The binder covered a mostly helical surface on a nitric oxide synthase from Pseudomonadota, where an exposed tyrosine and methionine lay among glutamines and acidic side chains.

Target sequence: MKLKILVGTMTSTADYVAQAIQMDCADIADDIEVLLMDGRDISVFDDPQALYLICTSTYGSGDVPDNARALYDSLDATPKFLGHVRYGVIALGDRTYLSTFAFGGKKFDERLQGLGAQRIGDVWCHDASAGTMPEELATAWCREWLALAAATAPAQTTA

Starting sequence of the 86-residue minibinder: SAREELERLLEELRELHARGASREEYIEVAKRIHAVFERHYGDDKRIASLRRVISMLIIDSKADDAEFRLNVLFLIRMVERFLARS

The predicted pose of the binder on its target:
Amino acid sequence: MKLKILVGTMTSTADYVAQAIQMDCADIADDIEVLLMDGRDISVFDDPQALYLICTSTYGSGDVPDNARALYDSLDATPKFLGHVRYGVIALGDRTYLSTFAFGGKKFDERLQGLGAQRIGDVWCHDASAGTMPEELATAWCREWLALAAATAPAQTTA
Amino acid sequence: SAREELERLLEELRELHARGASREEYIEVAKRIHAVFERHYGDDKRIASLRRVISMLIIDSKADDAEFRLNVLFLIRMVERFLARS
């Protein structure tokens, strides 16, 4: 099982969360690659053998982080069908911004679904205002999410 | 042992963090942690994450003091995580 974690971050936190996942889930996935979103575009999704995990924070009033801008915009500017893409979302947010809580990750989810990508499970949101350690919760969630992804692998068509 | 050496280096990081040591002092300990991982765990697929977290601390010279201290806590937690799963 190959996993690509795409990181959008304002500081180090989302990158660190992805690194903790790589360390803790290495026994489940054969290959976990952590990729910063910097300078990437929709072609990052071209690997048909990869499972994708969006791990991103929320900037300002609900926007994607600066390093995620090029990738996010390319999903609308140069769209293509992503029906082979299976993905999950870790959306980091802060509930003190109730109307835009975790919107960075939710914005990615909306565009990926619009391009035909299959989300495995639900968007998982972490609330920074809760005072919890995001990497402890995210790694536990990701172990369950990887098991869910394995259980929901596309059925083979037999004719 | 490599595990004992990492545990001593973690305690050094915790002591530095408690007294608010200089960035140079933290970076010196981080480099020693890195050397232990490369010497003893170079073939472990998990060390890519440790290299990245150490790199964030050493290379990000633009971090303000609060962000730098957060990156130190991330390194401590990553080494603890590695040891717990070793």

All structures and effects on binding described here came from computation, not from measurement.

At the start, the binder's third helix ran along target Asp15, Gln19, Gln22 and Met23. Its fourth helix laid hydrophobic side chains against target Tyr16 and Met23 and extended arginines toward target Asp24, Asp27, Glu135 and Glu136. In each round, a script made replacements in the parent sequence, meaning the best design up to that point.

In round 1, S49T was predicted to diminish binding greatly. Binder Ser49, in the third helix, had formed hydrogen bonds with the backbone of target Gln19 and with target Gln22. With threonine, the binder could not be placed reliably on the target. Threonine keeps the hydroxyl but adds a methyl branch, which may have been hard to accommodate so close to the target helix.

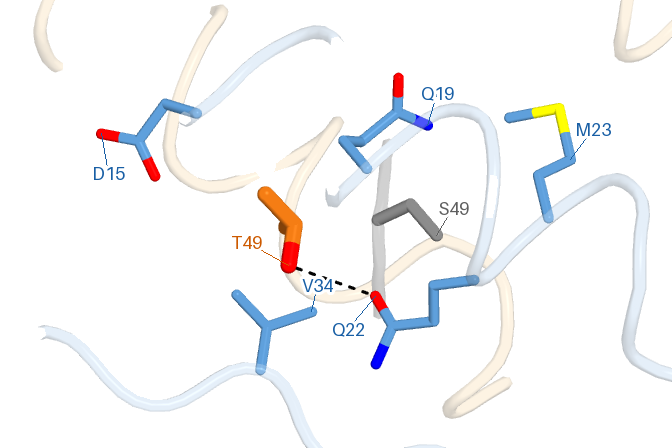
S49T near target Gln19, Gln22 and Met23, with the old side chain in gray, the new one in orange and target residues in blue. In every panel, a dashed line is a polar contact in that particular model; a bond that most other predictions lack is treated as absent in the text.

Round 2 combined I54V, A63E and F74R, which together were predicted to boost binding. In the fourth helix, binder Phe74 had rested on target Ser12, Thr13 and Tyr16. Arginine kept the tyrosine contact and formed a salt bridge with target Glu135, which binder Arg77 gave up. Binder Val53, Met56 and Asn71 also settled against target Tyr16, while binder Met78 left it. Binder positions 54 and 63 made no lasting contact before or after, so F74R was the likeliest contributor, though it was not tested alone. All three replacements were carried forward.

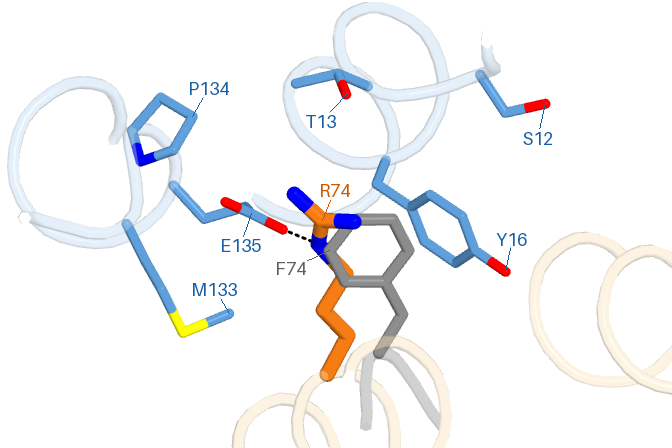
F74R with target Ser12, Thr13, Tyr16 and Glu135.

V53G, in round 3, sharply diminished predicted binding. Binder Val53 had lain against target Tyr16 and Gln19, and the glycine variant gave no dependable model of the complex. Glycine offers no side chain for packing and tends to destabilize helices, and either effect could have accounted for the loss.

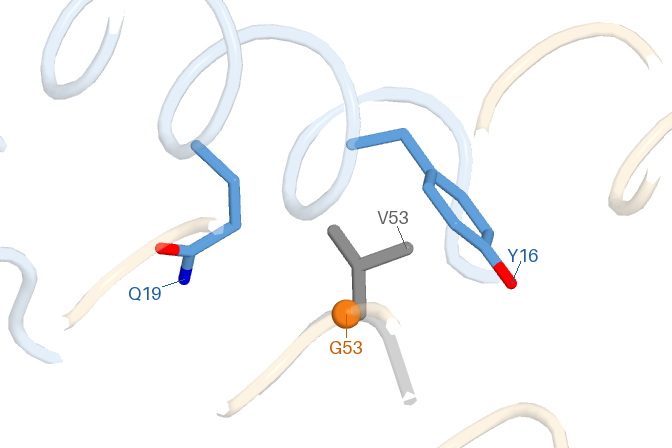
V53G, overlaid on the parent's pose, with target Tyr16 and Gln19.

Round 4 paired R52W with F82Y and was predicted to diminish binding. Tryptophan at binder position 52 spread across target Asp15, Tyr16 and Gln19 but could not reproduce arginine's salt bridge to that aspartate. Binder Phe82 had packed against target Met23, which the more polar tyrosine only grazed. Either loss may have outweighed a salt bridge gained between binder Arg81 and target Asp24.

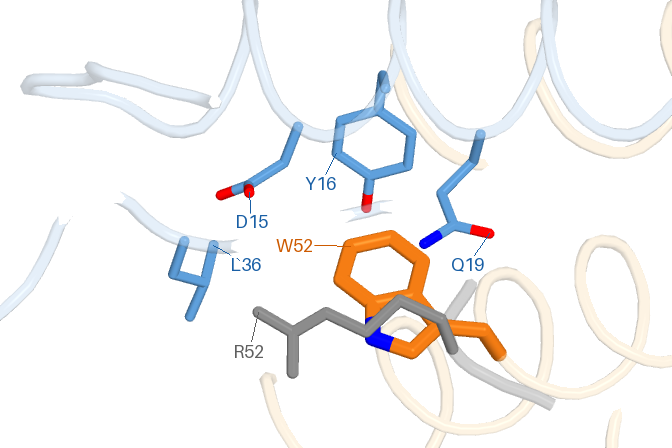
R52W beside target Asp15, Tyr16 and Gln19.

With Y26I, S49T and R52K in round 5, predicted binding diminished steeply. No trustworthy pose emerged, so the new contacts could not be assessed. Binder Tyr26, in the second helix, had not engaged the target, whereas binder Ser49 and Arg52 had bonded to target Gln22 and Asp15, respectively. S49T had been similarly damaging alone and may have been sufficient here.

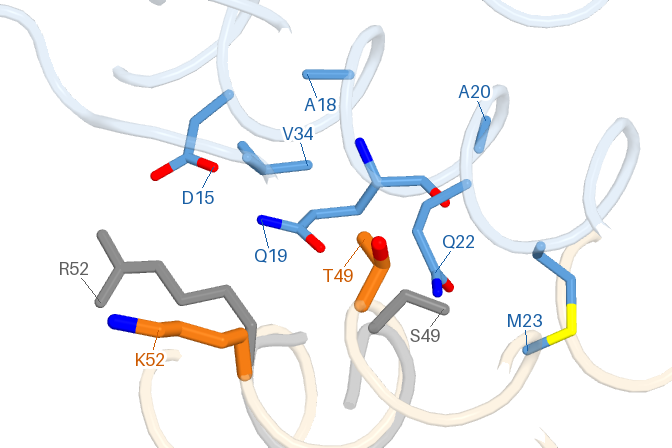
S49T and R52K, overlaid on the parent's pose, near target Asp15, Gln19 and Gln22.

Round 6 introduced N71L, which was expected to diminish binding greatly. Binder Asn71, in the fourth helix, had leaned on target Tyr16, and leucine left the binder's placement uncertain. A polar amide may have suited this spot better than a hydrophobic group of similar size, but the contacts did not explain so large an effect.

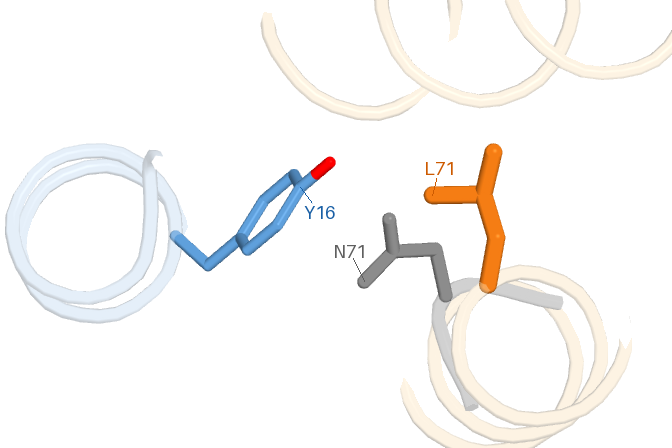
N71L next to target Tyr16.

In round 7, L50V and R81T jointly boosted predicted binding and entered the parent sequence. Binder position 50, in the third helix, only brushed target Met23 as either leucine or valine. Binder Arg81 had by then been making only glancing contacts, whereas threonine sat against target Met23 and Asp24. Elsewhere, binder Arg74 gained a hydrogen bond to target Ser12, and binder Arg77 recovered its salt bridge to target Glu135. This round alone could not separate the two replacements.

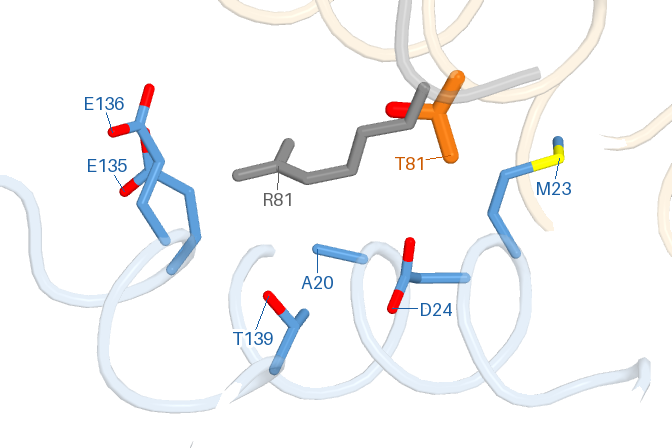
R81T with target Met23, Asp24 and Glu136.

The reversion T81R, in round 8, was predicted to boost binding and was kept. Arginine preserved the packing against target Met23 and Asp24 and added salt bridges to target Asp24 and Glu136. Binder Arg77 switched to target Glu136 as well, and binder Met78 returned to target Tyr16. A long, positive side chain appeared to suit this acidic patch. The new parent sequence differed from that of round 2 only by L50V, which isolated valine as beneficial, perhaps because it let the helices seat differently.

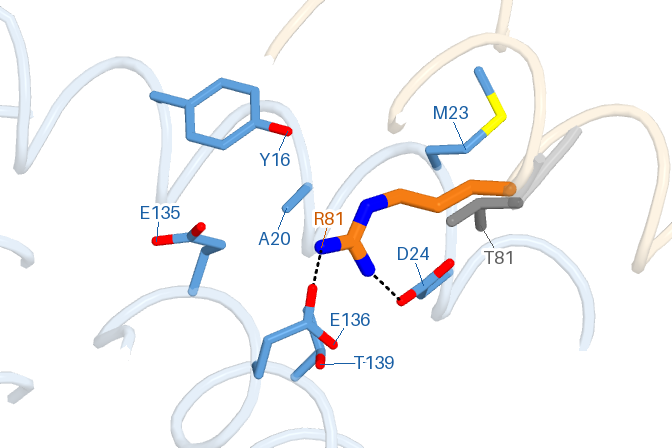
T81R among target Met23, Asp24, Glu135 and Glu136.

Round 9 brought together S49T, R52K and S86Q, and computed binding diminished markedly. Binder Thr49 held the backbone of target Gln19 but lost serine's hydrogen bonds to the side chains of target Gln19 and Gln22. Binder Lys52 kept the salt bridge to target Asp15 while reaching target Ser12, and binder Lys45 released target Gln22, suggesting that the third helix had slid. The binder's terminal position 86 had no stable contact in either form.

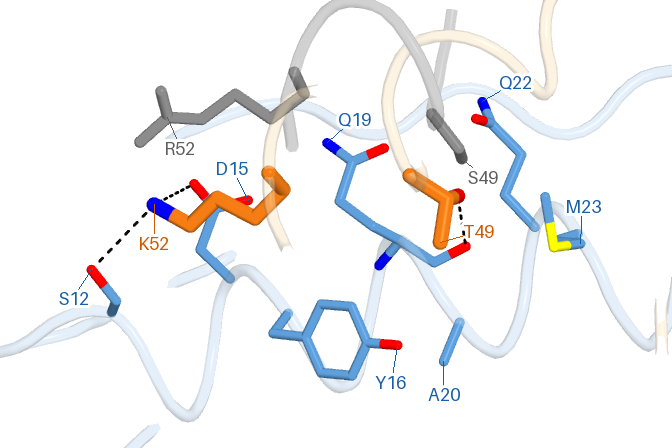
S49T and R52K with target Ser12, Asp15, Tyr16, Gln19 and Gln22.

R52K and L57V, in round 10, were predicted to diminish binding. Like arginine, binder Lys52 paired with target Asp15 and touched target Gln19, while binder position 57 had no steady contact before or after. The contacts thus offered no explanation.

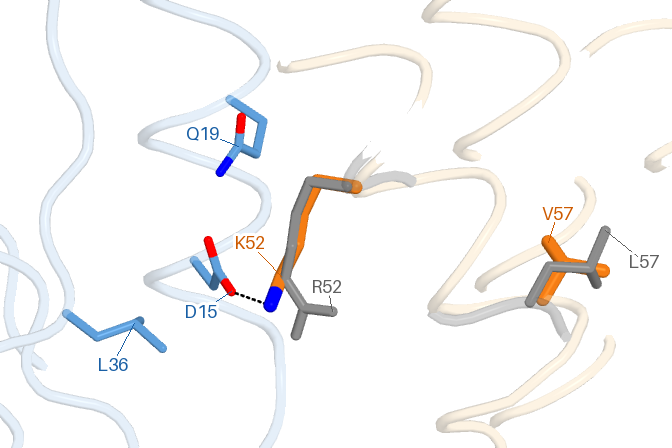
R52K and L57V with target Asp15, Gln19 and Leu36.

In round 11, S49T with L57V diminished predicted binding by a wide margin. Binder Thr49 still formed hydrogen bonds with target Gln19 and Gln22 and now touched target Met23, but serine's bond to the target backbone was gone. Binder Val57 again made no lasting contact. Because the previous round also contained L57V and lost less, threonine was the more probable cause.

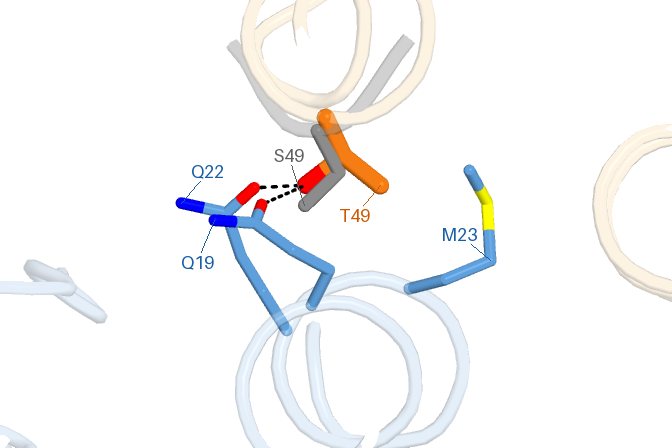
S49T against target Gln19, Gln22 and Met23.

Round 12 tested R77K and F82W, a pair predicted to diminish binding severely. Binder Arg77 had formed a salt bridge with target Glu136, which the shorter lysine scarcely reached. Binder Trp82 remained on target Met23, but binder Arg74 lost its hydrogen bonds to target Ser12 and Tyr16, and binder Met78 came off that tyrosine. Shorter reach, added bulk or both may have unsettled the fourth helix.

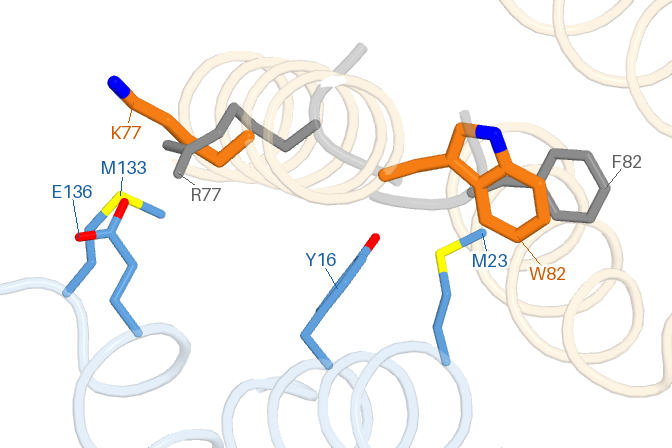
R77K and F82W with target Tyr16, Met23, Met133 and Glu136.

For K45Q and R81G, in round 13, the prediction was diminished binding. In the third helix, binder Gln45 gained hydrogen bonds to target Gln22 and to the backbone of target Ala29 and Ile32. Binder Gly81, however, gave up arginine's packing and its salt bridges to target Asp24 and Glu136. That loss, possibly with a less stable fourth helix, seemed to outweigh the new bonds.

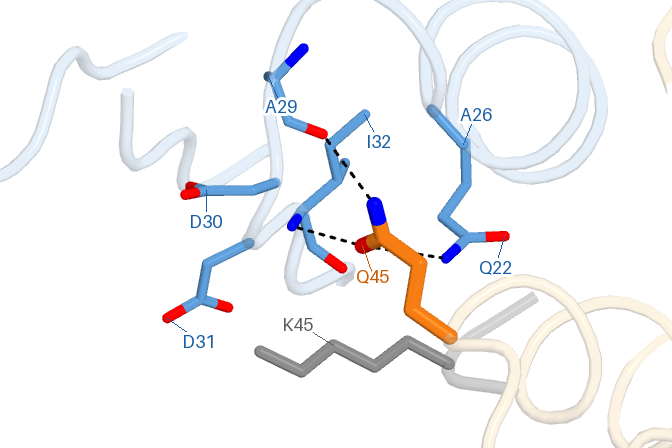
K45Q near target Gln22, Ala26, Ala29 and Ile32.

Round 14 examined R52K alone, and it was predicted to diminish binding. Lysine retained the contacts with target Asp15 and Gln19, yet binder Arg74 lost its hydrogen bonds to target Ser12 and Tyr16, and binder Met78 lost its packing on that tyrosine. Positive charge was apparently not enough, and arginine's longer reach and broader tip may have helped position the binder. This replacement could also have explained round 10.

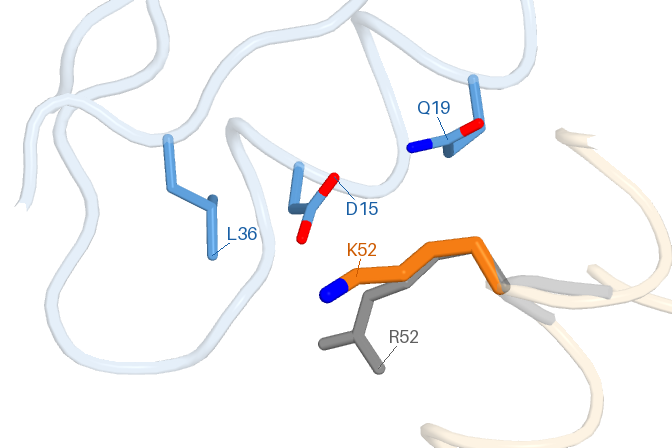
R52K beside target Asp15 and Gln19.

G20R, E63Y and A66Y, in round 15, greatly diminished modelled binding. In a binder loop, Tyr63 made hydrogen bonds that glutamate had not, to target Ser12 and the backbone of target Thr11. Binder positions 20 and 66 remained without stable contacts. Binder Arg74 and Met78 lost the same interactions as in the milder round 14, so the contacts explained the size of the drop only partly.

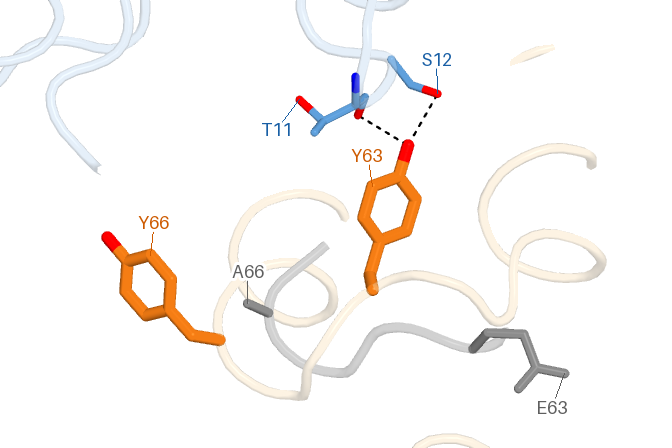
E63Y and A66Y near target Thr11 and Ser12, with the parent binder overlaid on the new pose.

Round 16 combined S49N, R77L and F82M, which were predicted to diminish binding strongly. The complex could not be modelled with confidence. In the parent sequence, binder Ser49 had bonded to target Gln19 and Gln22, binder Arg77 had paired with target Glu136, and binder Phe82 had covered target Met23. The replacements enlarged the first, removed the charge of the second and took the ring from the third, and any of these could have mattered.

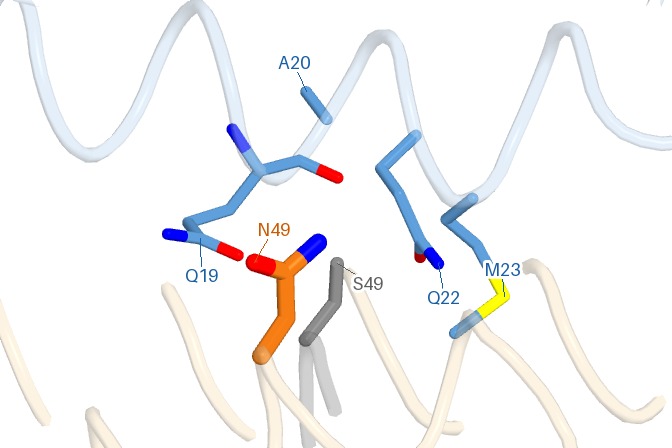
S49N, overlaid on the parent's pose, with target Gln19, Gln22 and Met23.

The best design was the product of round 8. It carried L50V, I54V, A63E and F74R, had a confidently modelled interface, and was predicted to bind far better than the starting design.

Final sequence: SAREELERLLEELRELHARGASREEYIEVAKRIHAVFERHYGDDKRIASVRRVVSMLIIDSKEDDAEFRLNVLRLIRMVERFLARS

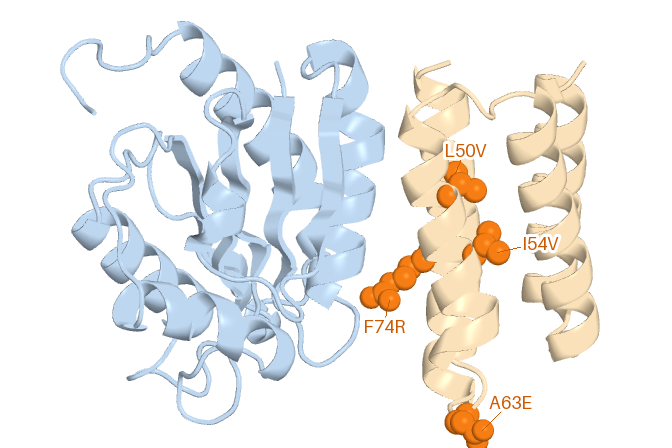
The whole final complex, with the target in pale blue, the binder in pale orange and side chains that differ from the start as orange spheres.

Overall, the predictions favored a binder that covered target Tyr16 and Met23 with hydrophobic side chains (binder Val53, Met56, Met78 and Phe82) and met the surrounding acids with arginines. Binder Arg52 paired with target Asp15 and outperformed lysine, while binder Arg77, Arg81 and Arg85 served the patch formed by target Asp24, Asp27 and Glu136. Binder Arg74, introduced alongside other replacements, joined target Ser12 to Tyr16. Opposite target Gln19 and Gln22, the predictions favored a small, unbranched serine at binder position 49, with valine preferred to leucine at position 50.

The clearest things to avoid in the binder were threonine at position 49, glycine at 53, leucine at 71 and, less severely, lysine at 52 or threonine at 81. Replacing binder Arg77 or Phe82 also accompanied weaker predicted binding, although neither was tested alone. Extra hydrogen bonds at the edge of the site did not compensate in variants that lost central contacts.